The target was a DUF4398 domain-containing protein from Candidatus Schekmanbacteria, or possibly one domain of it. Its binding site was largely helical, with an aromatic patch at Phe74 and Phe108, acidic residues at Asp45, Asp46 and Asp72, and Tyr14 nearby.

Target sequence: MERLKMKNTKLPDYKEKQRLVFMSQVSGETLAEYGDNCFAKGRYDDAVDFYEKASNKTGLKKIADLAVEEGDLFLYKKVFRFLGEEQISPETANRIGARAFDLGKYSFAKKAFEIAGNEDMINKISINTEGENFVKA

The starting design was an 84-residue minibinder that met this site mainly through its second and third helices.

Starting sequence: MSRRERERIKLAIFIIRVAIYRRLIRRSIRRGKLSKGYNYLFHAIEAVEDFDDETGGRYSGALDYLNWLRSQLNTRLNEARRAQ

Folding the sequences together gives this model.
């Protein structure tokens, strides 16, 4: 008899994710499957949590490559930390910034270019995005 | 002002900031303004990470809803890229 499922797939909600990630009883293979399902649905932060618990370096590397391609600085920072690197290289930061800029993710791009020290692009973005920030410190 | 009162004010400000960003992200998605949506998302995540560092992780659950909104933005962006 098939068990009752909340969503017809192995795509956990927040409560189920927390249980699966922090329980020691779940196999690495099962965790990696949850990671793959999250990845397929674009839930990359959740996929990282599952891949890390599973010690799935292949999955973590896949996420890092995707983060660069999608210009997603926060996702890269999450993976970067789990891979044990202390700094994002200026070359990688420039790649993330360039992709983010091309995709219209201007705040992501600006921060990435700040890490890279790319003043020309920082200035270009500031001109193009003036007045877009709603809540400041 | 006591330390306890200052912490409660910081929490209230954080809750309001996140709620405003969530509303703005949803509006941006509804209106198809994806660049604005990503801008609001960036600042919302930044606010959560800053507050989470100060509180030792007590509010990390706030990221789950923001990550869901990120996935909605990602889907809409991918659709727009394929239509080009």
């Amino acid at each position: 008899m098939e068990r009752l499922k909340m969503k017809n797939t192995k795509l956990p909600d927040y409560k189920e994710k927390q249980r699966l990630v922090f329980m020691s009883q779940v196999s690495g293979e099962t965790l990696a499957e949850y990671g793959d399902n999250c990845f397929a649905k674009g839930r990359y932060d959740d996929a990282v949590d599952f891949y890390e618990k599973a010690s799935n370096k292949t999955g973590l590397k896949k996420i890092a490559d995707l983060a660069v391609e999608e210009g997603d600085l926060f996702l890269y920072k999450k993976v970067f930390r789990f891979l044990g690197e202390e700094q994002i290289s200026p070359e990688t930061a420039n790649r993330i910034g360039a992709r983010a800029f091309d995709l219209g993710k201007y705040s992501f791009a600006k921060k990435a270019f700040e890490i890279a020290g790319n003043e020309d692009m920082i200035n270009k973005i500031s001109i193009n995005t003036e007045g877009e920030n709603f809540v400041k410190a | 002002m006591s330390r306890r009162e200052r912490e409660r004010i910081k929490l209230a400000i954080f809750i309001i900031r996140v709620a405003i960003y969530r509303r703005l992200i949803r509006r941006s998605i509804r209106r198809g303004k994806l660049s604005k949506g990503y801008n609001y998302l960036f600042h919302a995540i930044e606010a959560v990470e800053d507050f989470d560092d100060e509180t030792g992780g007590r509010y990390s659950g706030a990221l789950d809803y923001l990550n869901w909104l990120r996935s909605q933005l990602n889907t809409r962006l991918n659709e727009a890229r394929r239509a080009q």

None of these binders was made or tested, so all structures and outcomes are computed. Each variant was compared with the parent sequence, meaning the best design up to that point. All replacements were in the binder, and residues belong to the binder unless marked as the target's.

## Variant 1

With Arg70Lys and Ala80Arg, predicted affinity was higher than that of the starting design. In helix 3, Lys70 kept the arginine's salt bridges to target Asp45 and Asp72 and added packing against the latter. Lysine's slimmer tip may have fitted these acids better. Position 80 had no lasting contact before or after, but the replacements were not separated here. This variant became the parent sequence.

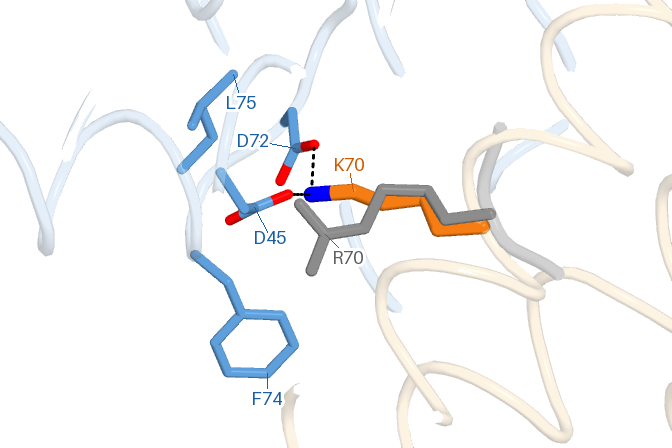
Arg70Lys is shown near target Asp45, Asp72 and Phe74, with the old side chain gray, the new one orange and target residues blue. The close-ups each come from a single predicted structure, whose polar contacts are dashed; the text follows the consensus of the predictions, so the two can differ.

## Variant 2

Predicted binding under Ser35Pro and Ile45Arg was severely impaired. In helix 2, Ser35 had hydrogen-bonded to the backbone of target Gly104, and Ile45 had rested against target Phe74. The variant could not be placed reliably on the target. Proline lacks serine's hydroxyl and constrains the backbone, making it a plausible cause, although arginine may have contributed.

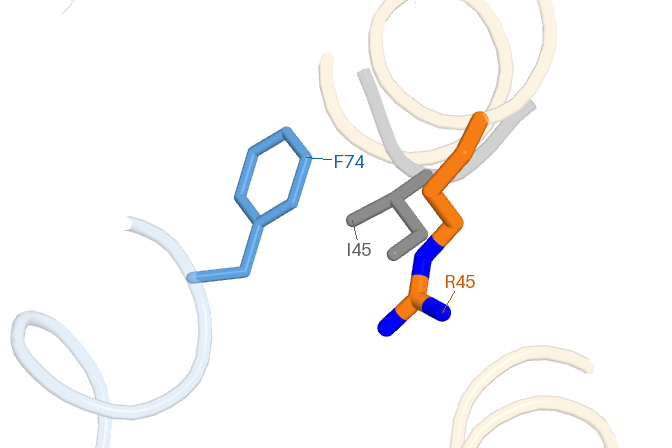
Ile45Arg is shown beside target Phe74.

## Variant 3

For Ser28Ala and Asn78Asp, the prediction was that binding held steady. Neither position 28 in helix 1 nor position 78 in helix 3 made a persistent target contact in either form, so there was probably little to gain or lose. The parent sequence was kept.

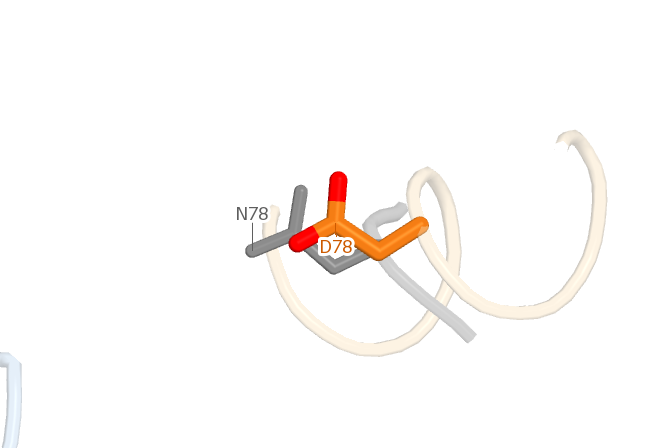
Asn78Asp is shown with no target residue close enough to draw.

## Variant 4

Tyr38Lys and Asn39Asp were expected to leave the binder holding the target far less tightly. In helix 2, Tyr38 had lain against target Lys105 and Phe108, while Asn39 hydrogen-bonded to target Ser107 and touched target Glu132. No trustworthy binding pose emerged. Exchanging a broad ring for a positive charge beside the target's lysine could explain this, though both replacements remained suspects.

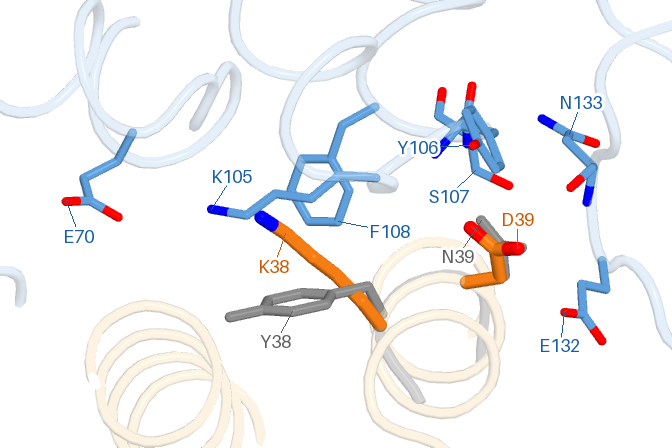
Tyr38Lys and Asn39Asp are laid onto the earlier design's pose, near target Lys105, Ser107, Phe108 and Glu132.

## Variant 5

With Phe42Trp and Arg81Ser, computed affinity was much lower than the parent sequence's. Trp42 in helix 2 met the same target residues as the phenylalanine: Phe74, Ser107, Phe108 and Lys111. Ser81 in helix 3 lost the arginine's packing on target Leu103, and the binder shifted. The larger ring may have crowded its site, or the short serine may have removed useful support.

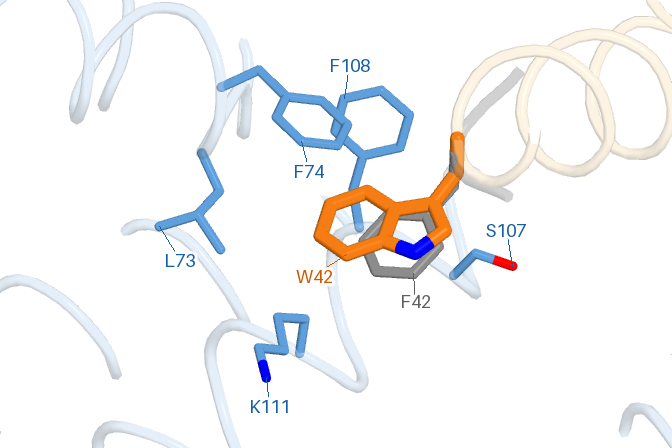
Phe42Trp is shown among target Phe74, Ser107, Phe108 and Lys111.

## Variant 6

Modelled binding under Tyr38Val and Gly61Tyr was strongly impaired. Val38 still touched target Lys105 and Phe108, and Tyr61 in helix 3 newly reached target Tyr14. However, the binder moved, Ser35 lost its bond to target Gly104, and Leu77 slid from target Leu103 to Lys105. Valine may have been too small to stand in for the ring, or the added bulk at position 61 may have displaced the binder.

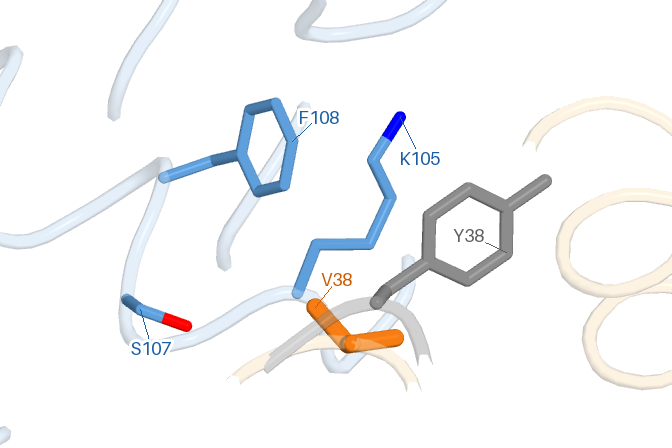
Tyr38Val is shown against target Lys105, Ser107 and Phe108.

## Variant 7

The prediction for Lys36Tyr and Asn67Tyr was essentially unchanged binding. Lys36 in helix 2 had only grazed target Glu130 and Glu132, and its successor found no stable partner. Tyr67 in helix 3 leaned on target Asp45 as the asparagine had. The pose moved, but neither ring found new hydrophobic surface, and the variant was set aside.

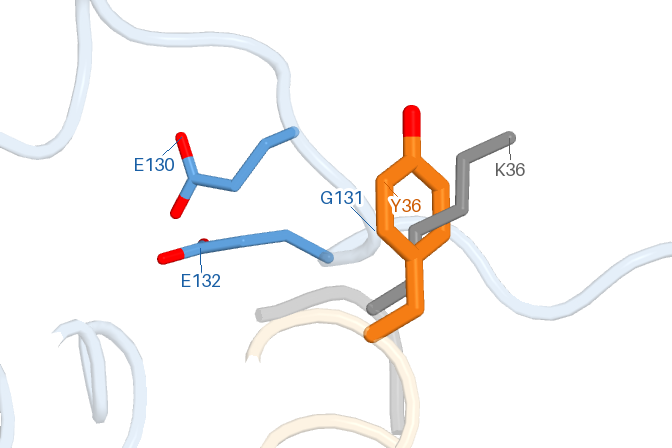
Lys36Tyr is shown near target Glu130, Gly131 and Glu132.

## Variant 8

Asn39Asp and Arg80Ala were predicted to leave the binder attached about as tightly. Asp39 kept the hydrogen bond to target Ser107, losing only the contact with target Glu132, and position 80 still had no partner. By inference, Tyr38Lys was the main problem in variant 4, and Arg70Lys the likelier source of the gain in variant 1. The parent sequence stayed.

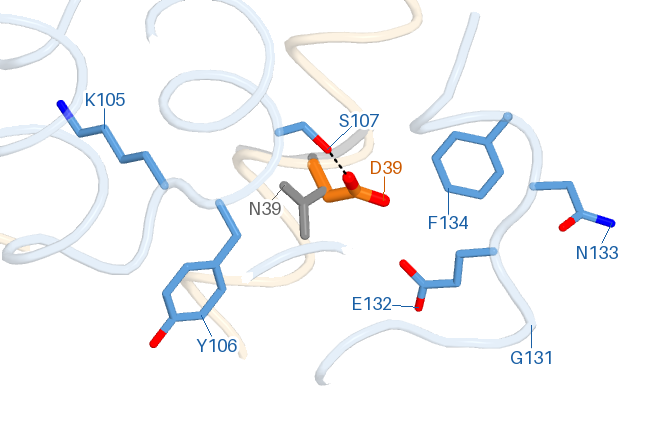
Asn39Asp is shown near target Ser107 and Glu132.

## Variant 9

With Ile45Lys and Lys70Leu, predicted affinity was higher than the parent sequence's. Lys45 still lay against target Phe74, presumably through its hydrocarbon stem. Leu70 gave up the salt bridges to target Asp45 and Asp72, and the binder settled into a new pose.

Along helix 3, Tyr65 now packed against target Tyr14, Trp68 hydrogen-bonded to target Asp46, and Ser71 to target Asp45. Asp64 also escaped the nearby negative charges of target Asp46 and Asp49. These gains apparently outweighed the lost salt bridges, though neither replacement could be credited alone. This variant became the parent sequence.

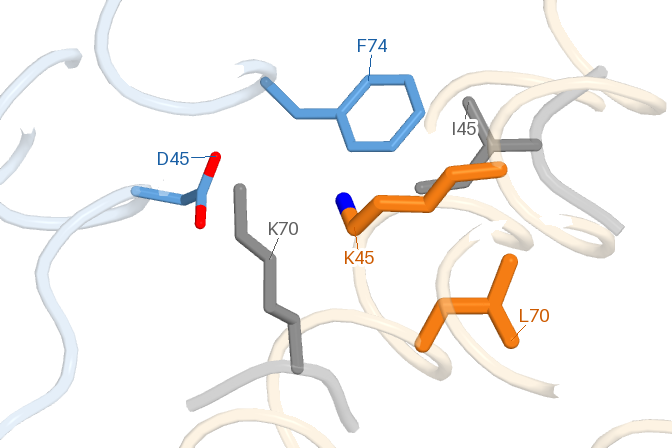
Ile45Lys and Lys70Leu are shown with target Asp45 and Phe74, the old binder laid onto the new pose.

## Variant 10

Predicted binding under His43Asn and Val48Ile was preserved. In helix 2, His43 had only brushed target Ser107, and neither new side chain engaged the target. Leu41 gained packing on target Phe108 and Glu46 a salt bridge to target Lys111, but these brought no clear advantage, and the variant was not adopted.

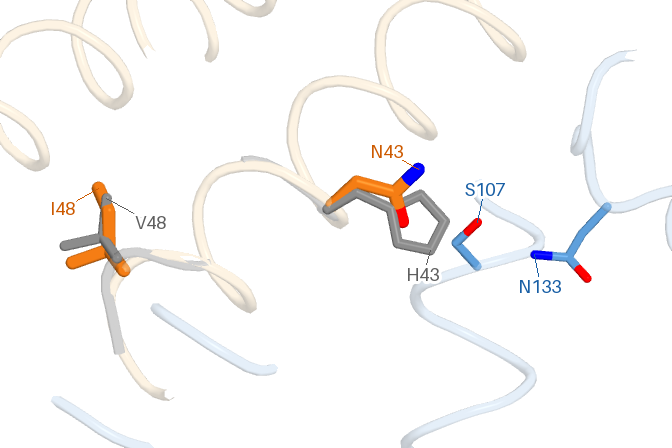
His43Asn and Val48Ile are shown with target Ser107 and Asn133.

## Variant 11

For Tyr21Asp and Arg82Lys, the prediction was that binding deteriorated sharply. Arg82 in helix 3 had hydrogen-bonded to target Tyr44 and formed a salt bridge with target Glu70, while Tyr21 in helix 1 had no regular target contact. The variant yielded no dependable pose. Lysine may have lacked arginine's reach, or aspartate may have disturbed the binder's own fold.

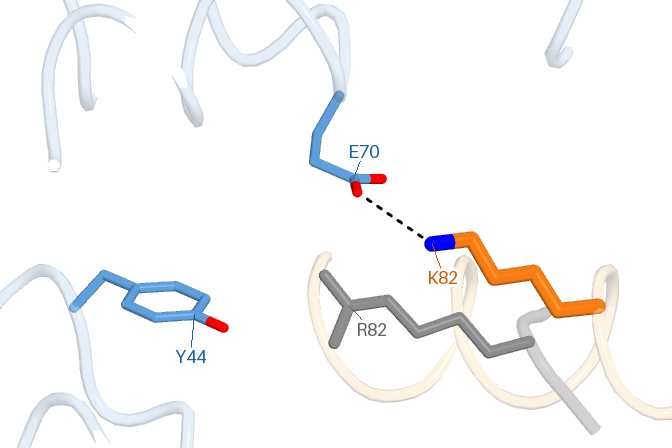
Arg82Lys is shown beside target Tyr44 and Glu70.

## Variant 12

Lys45Met and Trp68His were expected to loosen binding greatly. Met45 maintained the packing on target Phe74. Trp68 had covered target Asp13 and Tyr14 and bonded to target Asp46, but the smaller histidine did none of this. The binder shifted, Tyr65 and Ser71 lost their partners, and Asp64 returned to the vicinity of target Asp46. This reversed much of variant 9's rearrangement, suggesting that the tryptophan had anchored it.

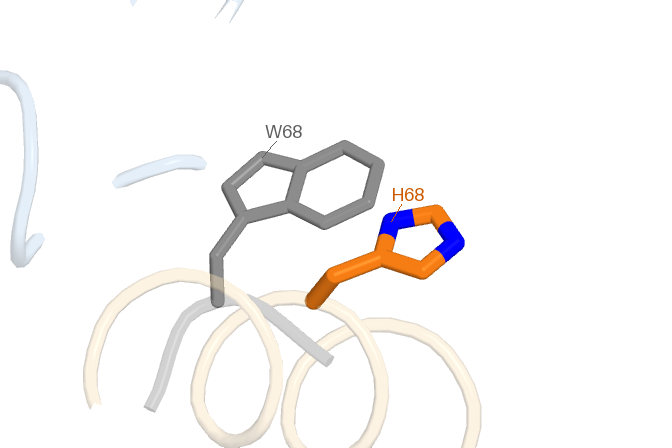
Trp68His is shown with the old binder laid onto the new pose and no target residue close enough to draw.

## Variant 13

With Glu49Met and Glu79Ala, computed affinity was similar to the parent sequence's. Met49 in helix 2 kept the packing on target Phe74 but lost the salt bridge to target Lys77. Ala79 in helix 3 dropped a faint contact with target Lys41. Neither negative charge seemed essential, and the parent sequence was retained.

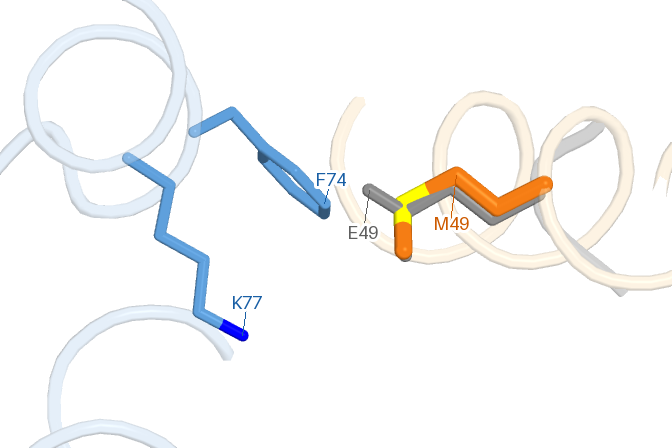
Glu49Met is shown beside target Phe74 and Lys77.

## Variant 14

Modelled binding under His43Ala and Lys45Arg was maintained. Ala43 lost a marginal contact with target Ser107. Arg45 stayed on target Phe74 and added a salt bridge to target Asp45, but Ser71 lost its hydrogen bond to that same aspartate, so the changes may have cancelled. Arginine's acceptance here, albeit in a newer pose, pointed toward proline as the trouble in variant 2. The parent sequence stood.

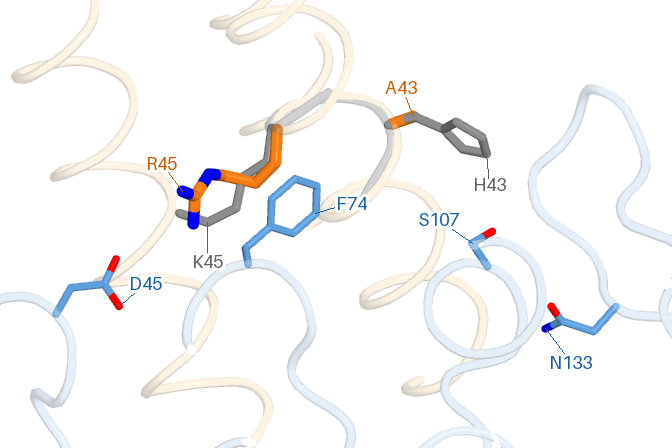
His43Ala and Lys45Arg are shown with target Asp45, Phe74 and Ser107.

## Variant 15

The prediction for Phe42His and Gln72Leu was that binding stayed level. His42 preserved the contacts with target Phe74, Ser107, Phe108 and Lys111, suggesting that a compact, flat ring sufficed. Leu72 in helix 3 packed against target Arg43, which glutamine had scarcely reached, while Ser71 lost its bond to target Asp45. Neither replacement was carried forward.

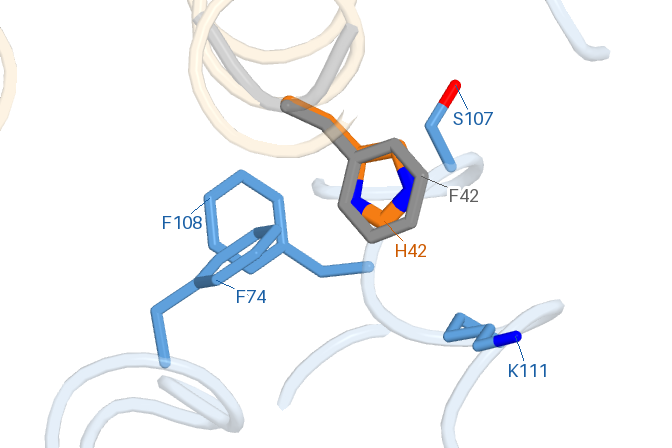
Phe42His is shown among target Phe74, Ser107, Phe108 and Lys111.

## Variant 16

Tyr21Glu and Glu49Gln were predicted to leave the binder holding the target much less tightly. No credible pose was found. Glu49 had contacted target Phe74 and Lys77, but variant 13 had tolerated losing its charge. Suspicion therefore fell on position 21, which also carried an acid in variant 11. Target contacts did not explain this; the tyrosine may have supported the binder's fold.

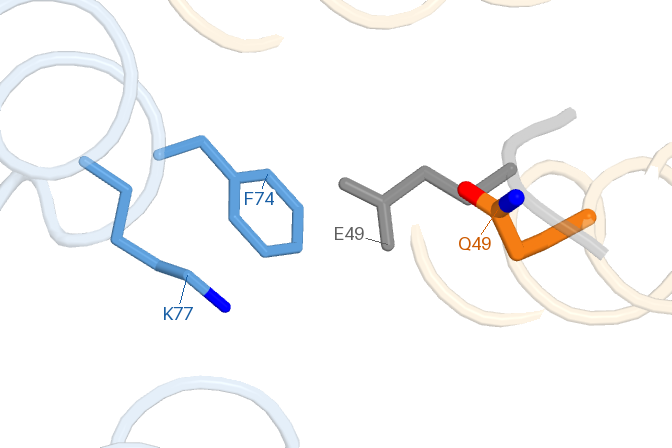
Glu49Gln is shown beside target Phe74 and Lys77.

## Variant 17

With Lys36Asn and Gln72Asn, predicted affinity was close to the parent sequence's. Asn36 lost a glancing contact with target Phe134, and Asn72 gained a hydrogen bond to target Arg43. Such peripheral bonds probably add little because they compete with water. The variant was not kept.

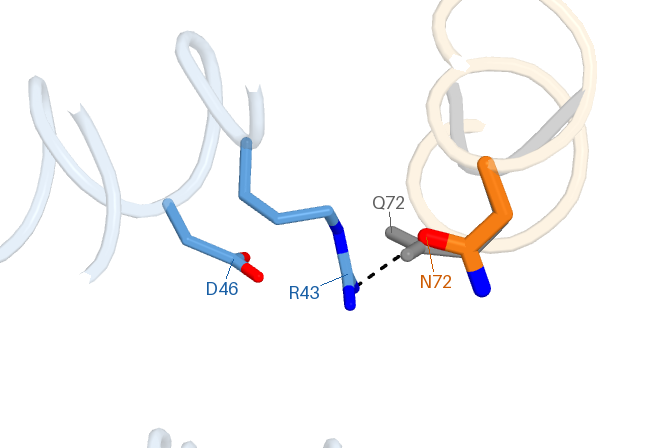
Gln72Asn is shown near target Arg43 and Asp46.

## Variant 18

Computed binding under Lys45Arg and Asn78Asp was preserved. Arg45 again paired with target Asp45 as Ser71 let go of it. Asp78, replacing a barely engaged asparagine, formed a salt bridge with target Lys105 but sat near the like charge of target Glu70, and Arg82 lost its bond to target Tyr44. Gains and losses apparently balanced, leaving the parent sequence in place.

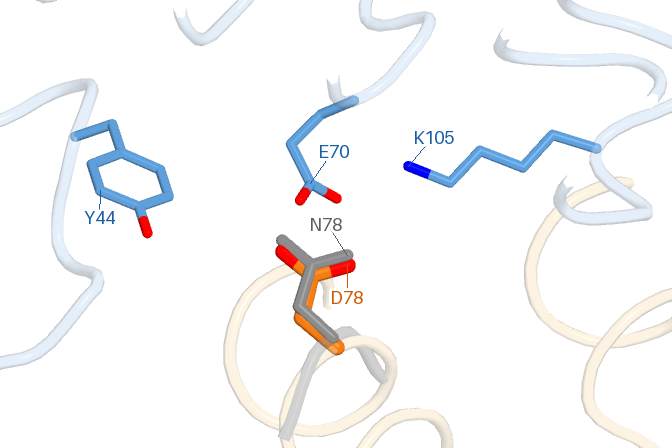
Asn78Asp is shown near target Tyr44, Glu70 and Lys105.

## What this target wants

The best design was variant 9, which differed from the start by Ile45Lys, Arg70Leu and Ala80Arg. Its predicted binding was far better than the starting design's, and its interface was modelled with confidence.

Final sequence: MSRRERERIKLAIFIIRVAIYRRLIRRSIRRGKLSKGYNYLFHAKEAVEDFDDETGGRYSGALDYLNWLLSQLNTRLNERRRAQ

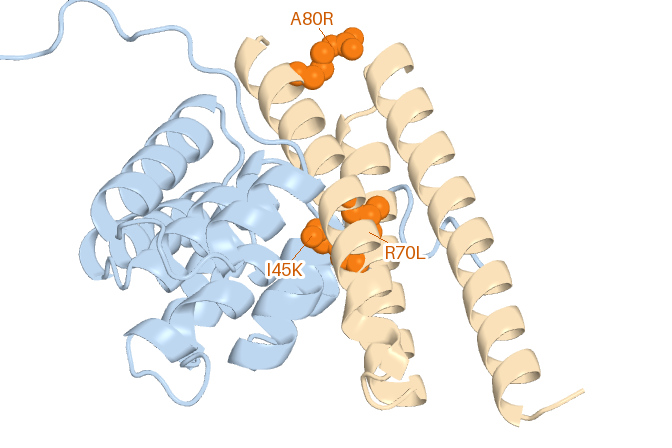
The final complex is shown with the target pale blue, the binder pale orange and the side chains that differ from the start as orange spheres.

In helix 2, the predictions favored tyrosine at position 38 against target Lys105 and Phe108, and a compact ring, phenylalanine or histidine, at position 42 on the aromatic patch. They also favored long side chains at positions 45 and 49 over target Phe74, and small hydrogen-bonding ones at positions 35 and 39.

In helix 3, they favored Tyr65 and Trp68 against target Tyr14, Ser71 bonded to target Asp45, and Arg81 and Arg82 beside target Glu70. Leucine at position 70, introduced together with Lys45, accompanied the pose that kept Asp64 clear of the target's acids. Extra peripheral salt bridges and hydrogen bonds brought no clear predicted benefit.

Although these replacements were only tried in pairs, the predictions argued against proline at position 35, lysine or valine at 38, histidine at 68 and acids at 21, and more tentatively against tryptophan at 42 or serine at 81.